Client: A loop tyrosine, flanked by serine and arginine, marks this site on a Serratia ribonuclease domain-containing protein.

The target is: MPPKEMKELHKTVDNIKLNRPAYARDGIEFENSYRISPNSQRLDTGSGPYREWTVKTPGVGNRGTRRIVVDKATGKAYYSHDHYDSFIEIDLSGWK

The starting antibody Fv is: VH: EVQLVQSGAEVKKPGSSVKVSCKASGGTFDDYVISWVRQAPGQGLEWMGGILLLNGKTNYAQKFQGRVTITADESTSTAYMELSSLRSEDTAVYYCARSDSSGNSFVLDSWGQGTLVTVSS VL: NFMLTQPHSVSESPGKTVTISCTRSSGSISGDYVYWYQQRPGSAPTTVIYRNSERPSGVPDRFSGSIDSSSNSASLTISGLKTEDEADYYCQSPGYGNNPYVFGGGTKLTVL

Consultant: Every structure and binding verdict here comes from computation rather than measurement. Numbering is sequential along each chain. Antibody residues carry VH or VL; the others are the target's. The baseline, our best design so far, changes only when I say so.

Client: VH Asp30 pairs with Arg25, VL Arg51 with Glu29 and Glu31, and VL Asn98 grazes Pro38. Suppose I claim VH Asp30Tyr/VL Arg51Tyr/VL Asn98Phe binds better. Do you agree?

Consultant: No, predicted binding is about equal. VH Tyr30 meets Asn62 and VL Phe98 meets Pro38, perhaps offsetting the lost salt bridges.

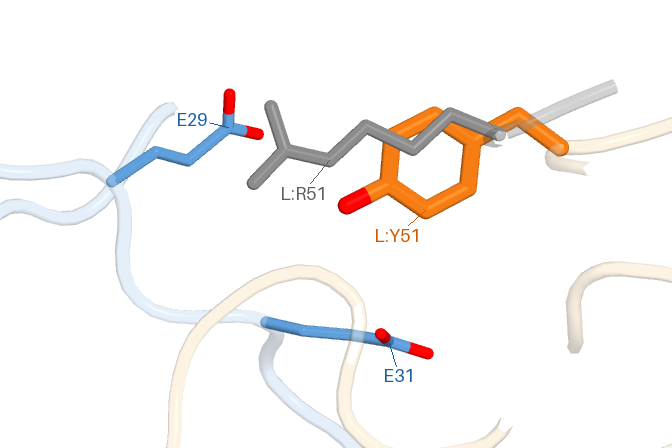
VL Arg51Tyr near Glu29 and Glu31, with the old side chain gray, the new orange and target residues blue. Only one of the repeated predictions is pictured each time, with dashes for its possible hydrogen bonds; some don't hold up in repeat predictions, and the text doesn't count them.

Client: VH Asp31 contacts Arg63, Arg67 and His83; VH Ser102 hydrogen-bonds to Arg63. Would VH Asp31Phe/Ser102Met make binding worse or better?

Consultant: Far worse in prediction, with no reliable pose. Greasy side chains probably suit this charged patch poorly.

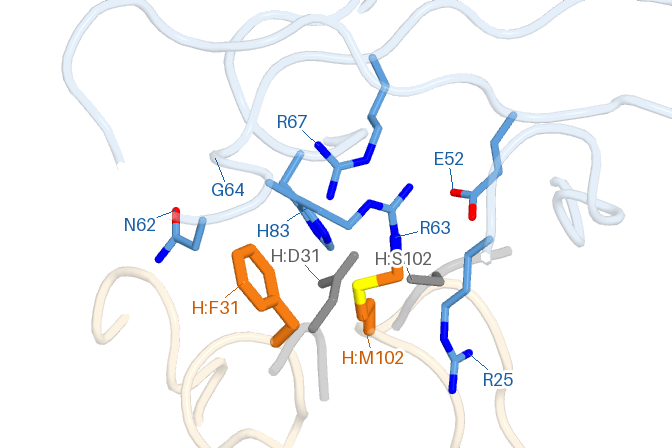
VH Asp31Phe/Ser102Met with Arg25, Arg63, Arg67 and His83.

Client: VH Leu54 rests on Gly64 and Thr65, VH Ser101 brushes His83, and VH Gly103's backbone bonds to Glu31 and Glu52. Does VH Leu54Phe/Ser101Asn/Gly103Leu gain or lose affinity?

Consultant: Predicted affinity falls sharply, and the pose is uncertain. Leucine may crowd the glycine's close approach, though nothing isolates it.

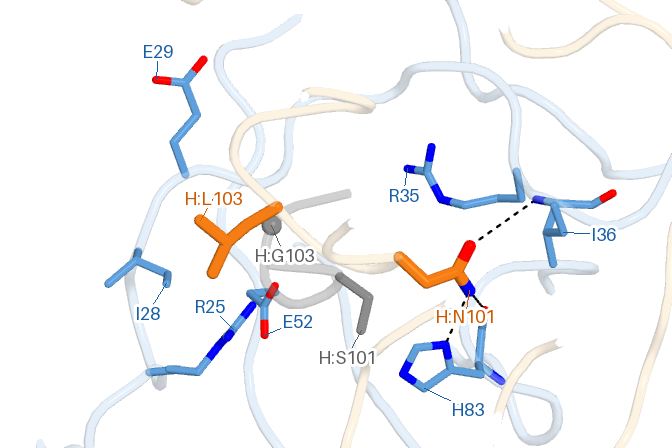
VH Ser101Asn/Gly103Leu with Ile28, Glu52 and His83.

Client: VH Gly103Ser/VL Tyr96Phe changes that glycine and a ring against Tyr34. A better binder: agree or disagree?

Consultant: Disagree; it is modelled as about equal. The glycine's backbone bonds disappear, yet small serine seems tolerable. Phenylalanine still meets Tyr34.

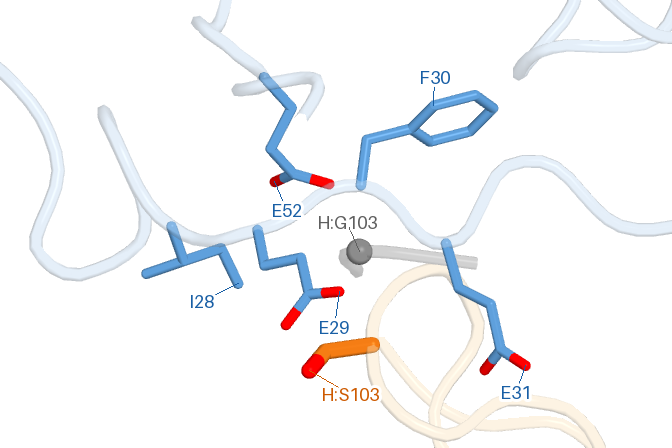
VH Gly103Ser with Ile28, Glu29, Glu31 and Glu52.

Client: VH Gly56 has no steady partner, VL Gly31's backbone bonds to Arg42, and VL Pro100 skims Arg35 and Ile36. Would VH Gly56Asp/VL Gly31Ser/VL Pro100Ala help or hurt?

Consultant: Neither, by prediction. The aspartate finds no partner, and the Arg42 bond, which needs only backbone, persists.

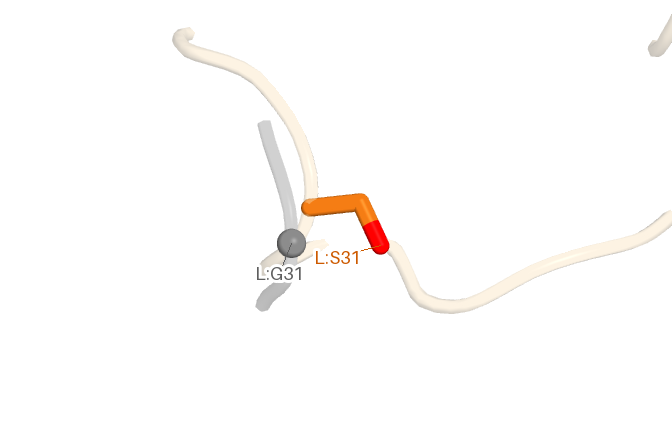
VL Gly31Ser, with no target residue near enough to draw.

Client: VH Ser102 bonds to Arg63, VL Tyr33 to Glu29 and VL Tyr35 to Glu31. Does affinity rise or fall with VH Ser102Asp/VL Tyr33Leu/VL Tyr35His?

Consultant: Computed affinity holds level. VH Asp102 pairs with Arg63 and Arg67, but repulsion from Glu52 and the lost tyrosine bonds may cancel that.

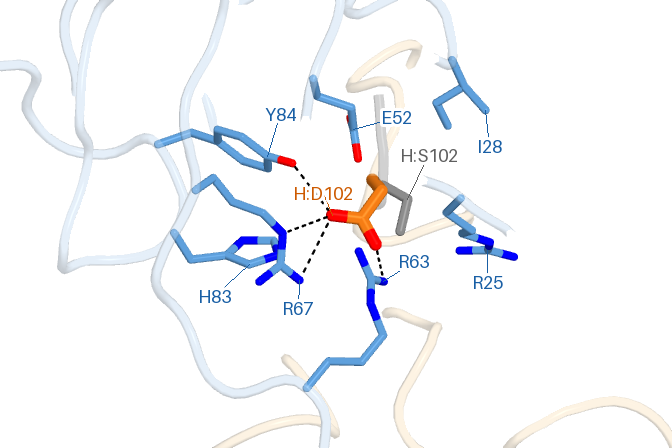
VH Ser102Asp with Glu52, Arg63, Arg67 and Tyr84.

Client: VL Arg51 bridges to Glu29 and Glu31, and VL Gly97 grazes Pro38. Would you agree that VL Arg51Asp/Gly97Asn binds better?

Consultant: No, it is predicted to bind far worse, without a dependable pose. Those glutamates plausibly repel the aspartate.

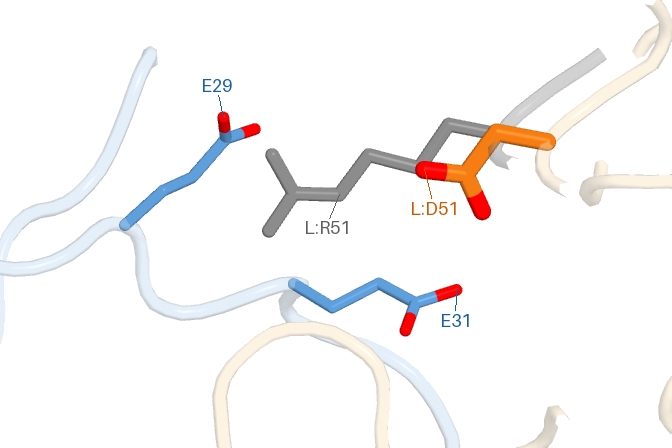
VL Arg51Asp with Glu29 and Glu31.

Client: VH Leu54 touches Gly64 and Thr65, and VH Ser105 bonds to Glu31. Is VH Leu54Ile/VH Gly56Asp/VH Ser105Pro/VL Gly31Ser worse or better?

Consultant: Better in prediction, so it becomes the baseline. VH Ile54 additionally reaches Asn62 and His83, and VH Pro105 lies against Arg35. This packing is the likelier cause, since the other two mutations appeared in a neutral variant.

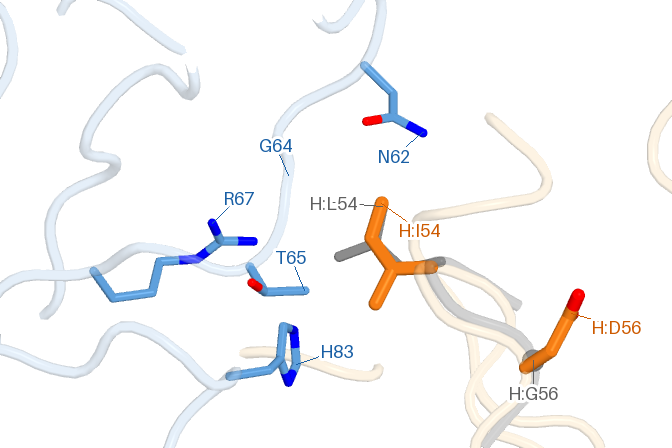
VH Leu54Ile/Gly56Asp with Asn62, Gly64, Thr65 and His83.

Client: Now VH Ser101 brushes His83, VH Gly103 and VL Arg51 engage Glu31, and VL Pro100 meets Ile36. Does VH Ser101Ile/VH Gly103Thr/VL Arg51Gly/VL Pro100Gln gain or lose affinity?

Consultant: It is expected to lose heavily, and no trustworthy pose emerges. Branching at VH 103 is one suspect among several.

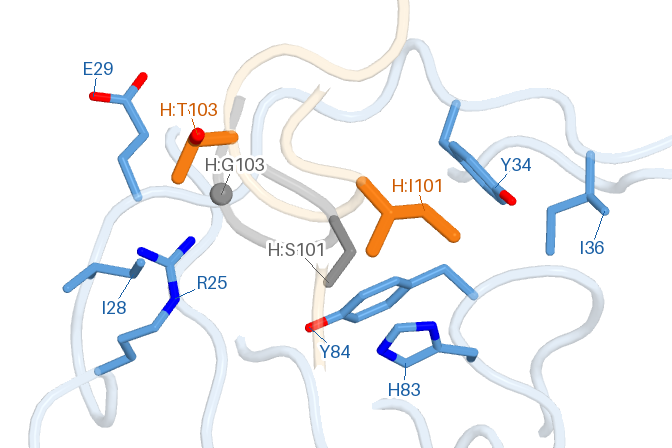
VH Ser101Ile/Gly103Thr with Ile28, Glu29, His83 and Tyr84.

Client: VH Asp31 and VH Asp100 contact Arg25; VL Gly97 and VL Asn98 skim Pro38. Say VH Asp31Gln/VH Asp100Trp/VL Gly97Ser/VL Asn98Trp binds better. Agreed?

Consultant: No, the prediction is about equal. Tryptophan against Arg25 and a serine bond to Pro38's backbone may compensate for the lost salt bridge.

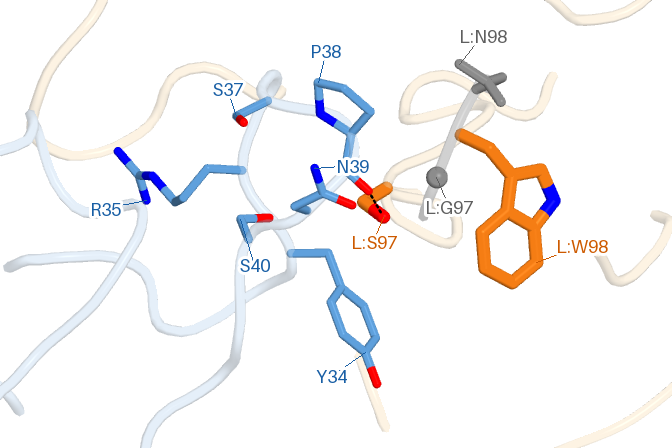
VL Gly97Ser/Asn98Trp with Tyr34, Ser37 and Pro38.

Client: VH Val33 touches Ile36, VH Ser101 grazes Arg35, and VH Phe106 lies along Tyr34's loop. Would VH Val33Trp/Ser101Glu/Phe106Tyr weaken or strengthen binding?

Consultant: Weaken it, as modelled, although the glutamate pairs with Arg35 and the new tyrosine bonds to the loop's backbone. VH Ile54 loses His83, but the contacts don't clearly explain the decline.

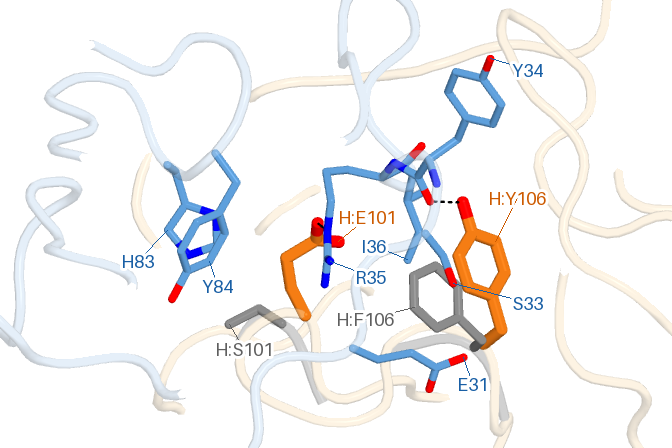
VH Ser101Glu/Phe106Tyr with Tyr34, Arg35 and His83.

Client: VH Ser102 bonds to Glu52 and Arg63, VH Gly103 and VH Asn104 contact Glu31, and VL Gly97 brushes Pro38. Does VH Ser102Leu/VH Gly103Ile/VH Asn104Lys/VL Gly97Ser raise or lower affinity?

Consultant: Predicted affinity drops steeply, leaving no credible pose. Hydrophobic bulk probably fits badly in this polar stretch.

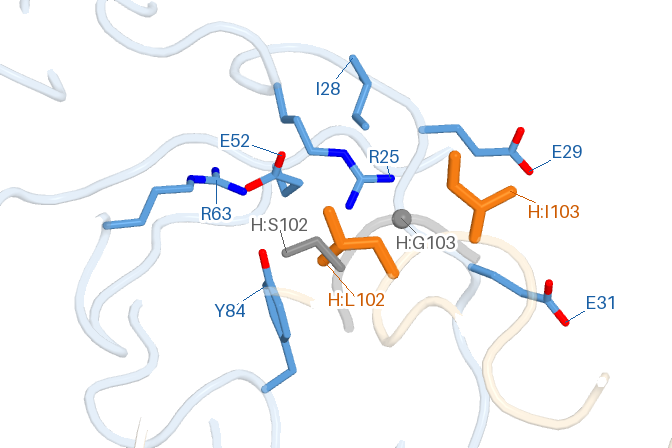
VH Ser102Leu/Gly103Ile with Glu31, Glu52 and Arg63.

Client: VH Asp30 bonds to Asn62, and VH Gly103 to Glu31, Arg35 and Glu52. Is it fair to call VH Asp30Arg/Gly103Glu a better binder?

Consultant: No, it is computed to be far worse, with its placement unresolved. Glutamate could bring both crowding and repulsion near Glu52.

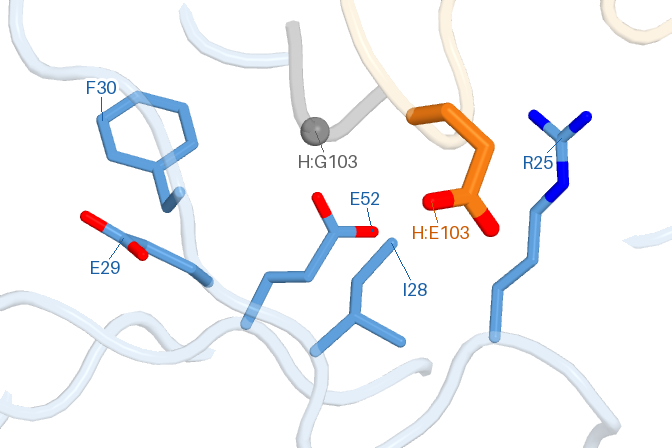
VH Gly103Glu laid onto the earlier design's pose, with Ile28, Glu29 and Glu52.

Client: VH Pro105 rests on Arg35 and VL Pro100 on Ile36; VL Val34 lacks a steady contact. Would VH Pro105Gly/VL Val34Tyr/VL Pro100Ala be worse or better?

Consultant: Neither, in prediction. Both contacts loosen and the new tyrosine adds none, suggesting the prolines are dispensable.

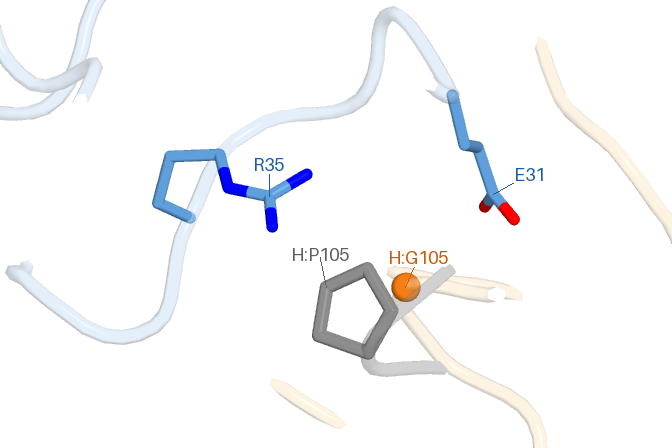
VH Pro105Gly with Glu31 and Arg35.

Client: VH Ser102 bonds to Glu52 and Arg63, while VL Tyr33 leans on Glu31. Does VH Ser102Asn/VL Tyr33Ala gain or lose affinity?

Consultant: It gains predicted affinity and becomes the baseline. Asparagine bonds to Arg67, His83 and Tyr84, while alanine hardly reaches Glu31. A neutral amide may suit these mixed charges, though either mutation could contribute.

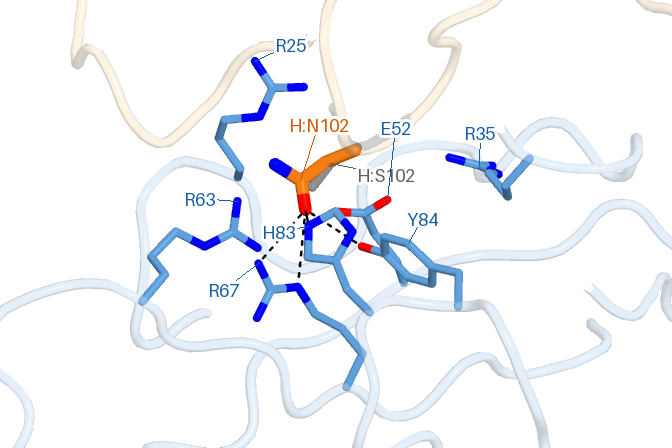
VH Ser102Asn with Glu52, Arg67, His83 and Tyr84.

Client: VH Leu52 sits against His83, and VH Lys57 pairs with Asp85. I propose that VH Leu52Tyr/Lys57His binds better. Agree or disagree?

Consultant: Disagree; modelled binding is far worse. Tyrosine keeps His83 and adds Ile36, but the new histidine holds nothing. The lost salt bridge or the larger ring may be responsible.

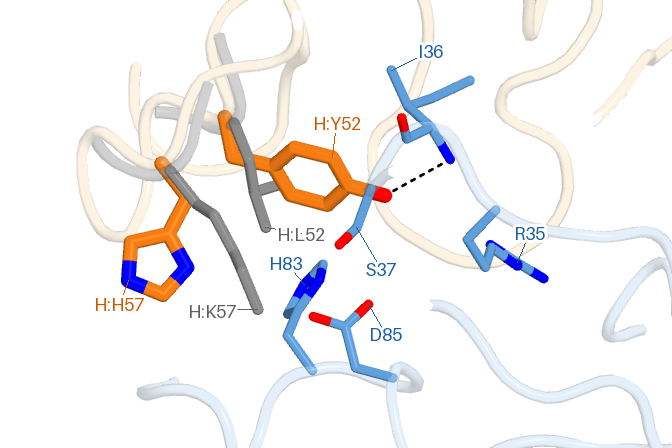
VH Leu52Tyr/Lys57His with Ile36, His83 and Asp85.

Client: VH Thr58 has no steady partner, and VL Gly95 grazes Tyr34. Would VH Thr58Leu/VL Gly95Leu hurt or help?

Consultant: It is predicted to hurt. Neither leucine makes firm contact, and VL Pro94 loses Ser33. Replacing glycine might distort that antibody loop.

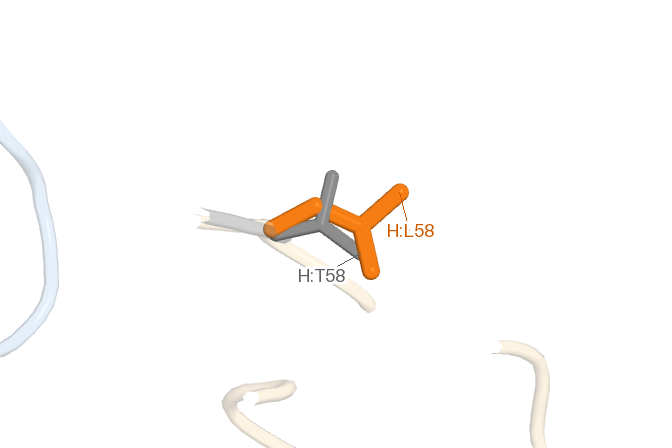
VH Thr58Leu, with no target residue within drawing range.

Client: VH Pro105 touches Arg35, VL Arg51 pairs with Glu31, and VL Gly97 skims Ile36 and Pro38. Does affinity rise or fall with VH Pro105Asp/VL Arg51Ser/VL Gly97Thr?

Consultant: Predicted affinity rises, making this the baseline. The pose shifts: VH Asp105 bonds to the backbones of Tyr34 and Ile36, VH Asn102 trades its earlier bonds for Glu31's backbone, and VL Ser51 has no partner. Backbone pairing may outweigh the lost salt bridge, but no mutation is isolated.

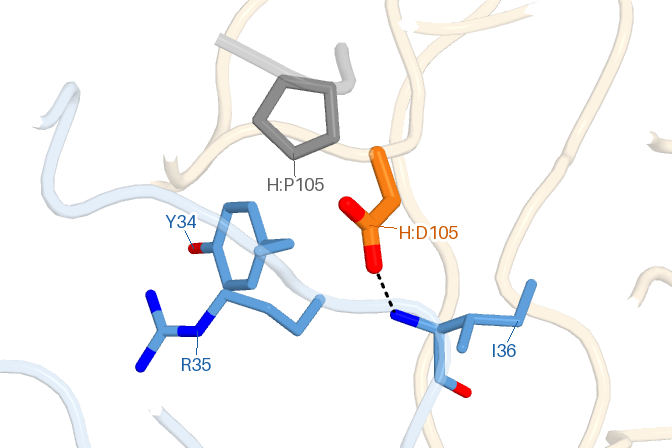
VH Pro105Asp with Tyr34, Arg35 and Ile36.

Client: Which design is best overall?

Consultant: That one, predicted to bind far better than the start. It carries VH Leu54Ile/Gly56Asp/Ser102Asn/Ser105Asp and VL Gly31Ser/Tyr33Ala/Arg51Ser/Gly97Thr.

Its sequence is: VH: EVQLVQSGAEVKKPGSSVKVSCKASGGTFDDYVISWVRQAPGQGLEWMGGILLINDKTNYAQKFQGRVTITADESTSTAYMELSSLRSEDTAVYYCARSDSNGNDFVLDSWGQGTLVTVSS VL: NFMLTQPHSVSESPGKTVTISCTRSSGSISSDAVYWYQQRPGSAPTTVIYSNSERPSGVPDRFSGSIDSSSNSASLTISGLKTEDEADYYCQSPGYTNNPYVFGGGTKLTVL

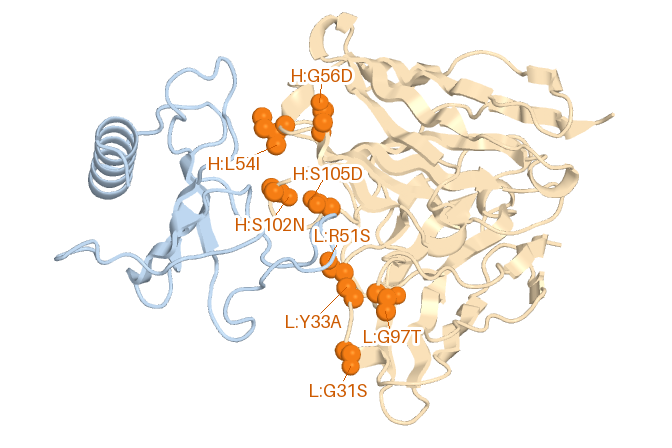
The final complex, target pale blue and binder pale orange, with side chains changed from the start as orange spheres.

Client: What does this target want from a binder?

Consultant: The predictions favor backbone pairing between VH 102–105 and the target's Glu31–Ile36 loop, with polar asparagine at VH 102, tiny glycine at VH 103, aspartate at VH 105 and VH Phe106 against Tyr34. They also favor aliphatic side chains at VH 52 and 54 against His83, and lysine at VH 57 for Asp85. Acids at VH 31 and 100 complement Arg25, though they appear replaceable.

They disfavor anything larger than serine at VH 103, greasy residues at VH 102 and an acid at VL 51. Because the mutations come in groups, each preference remains an inference.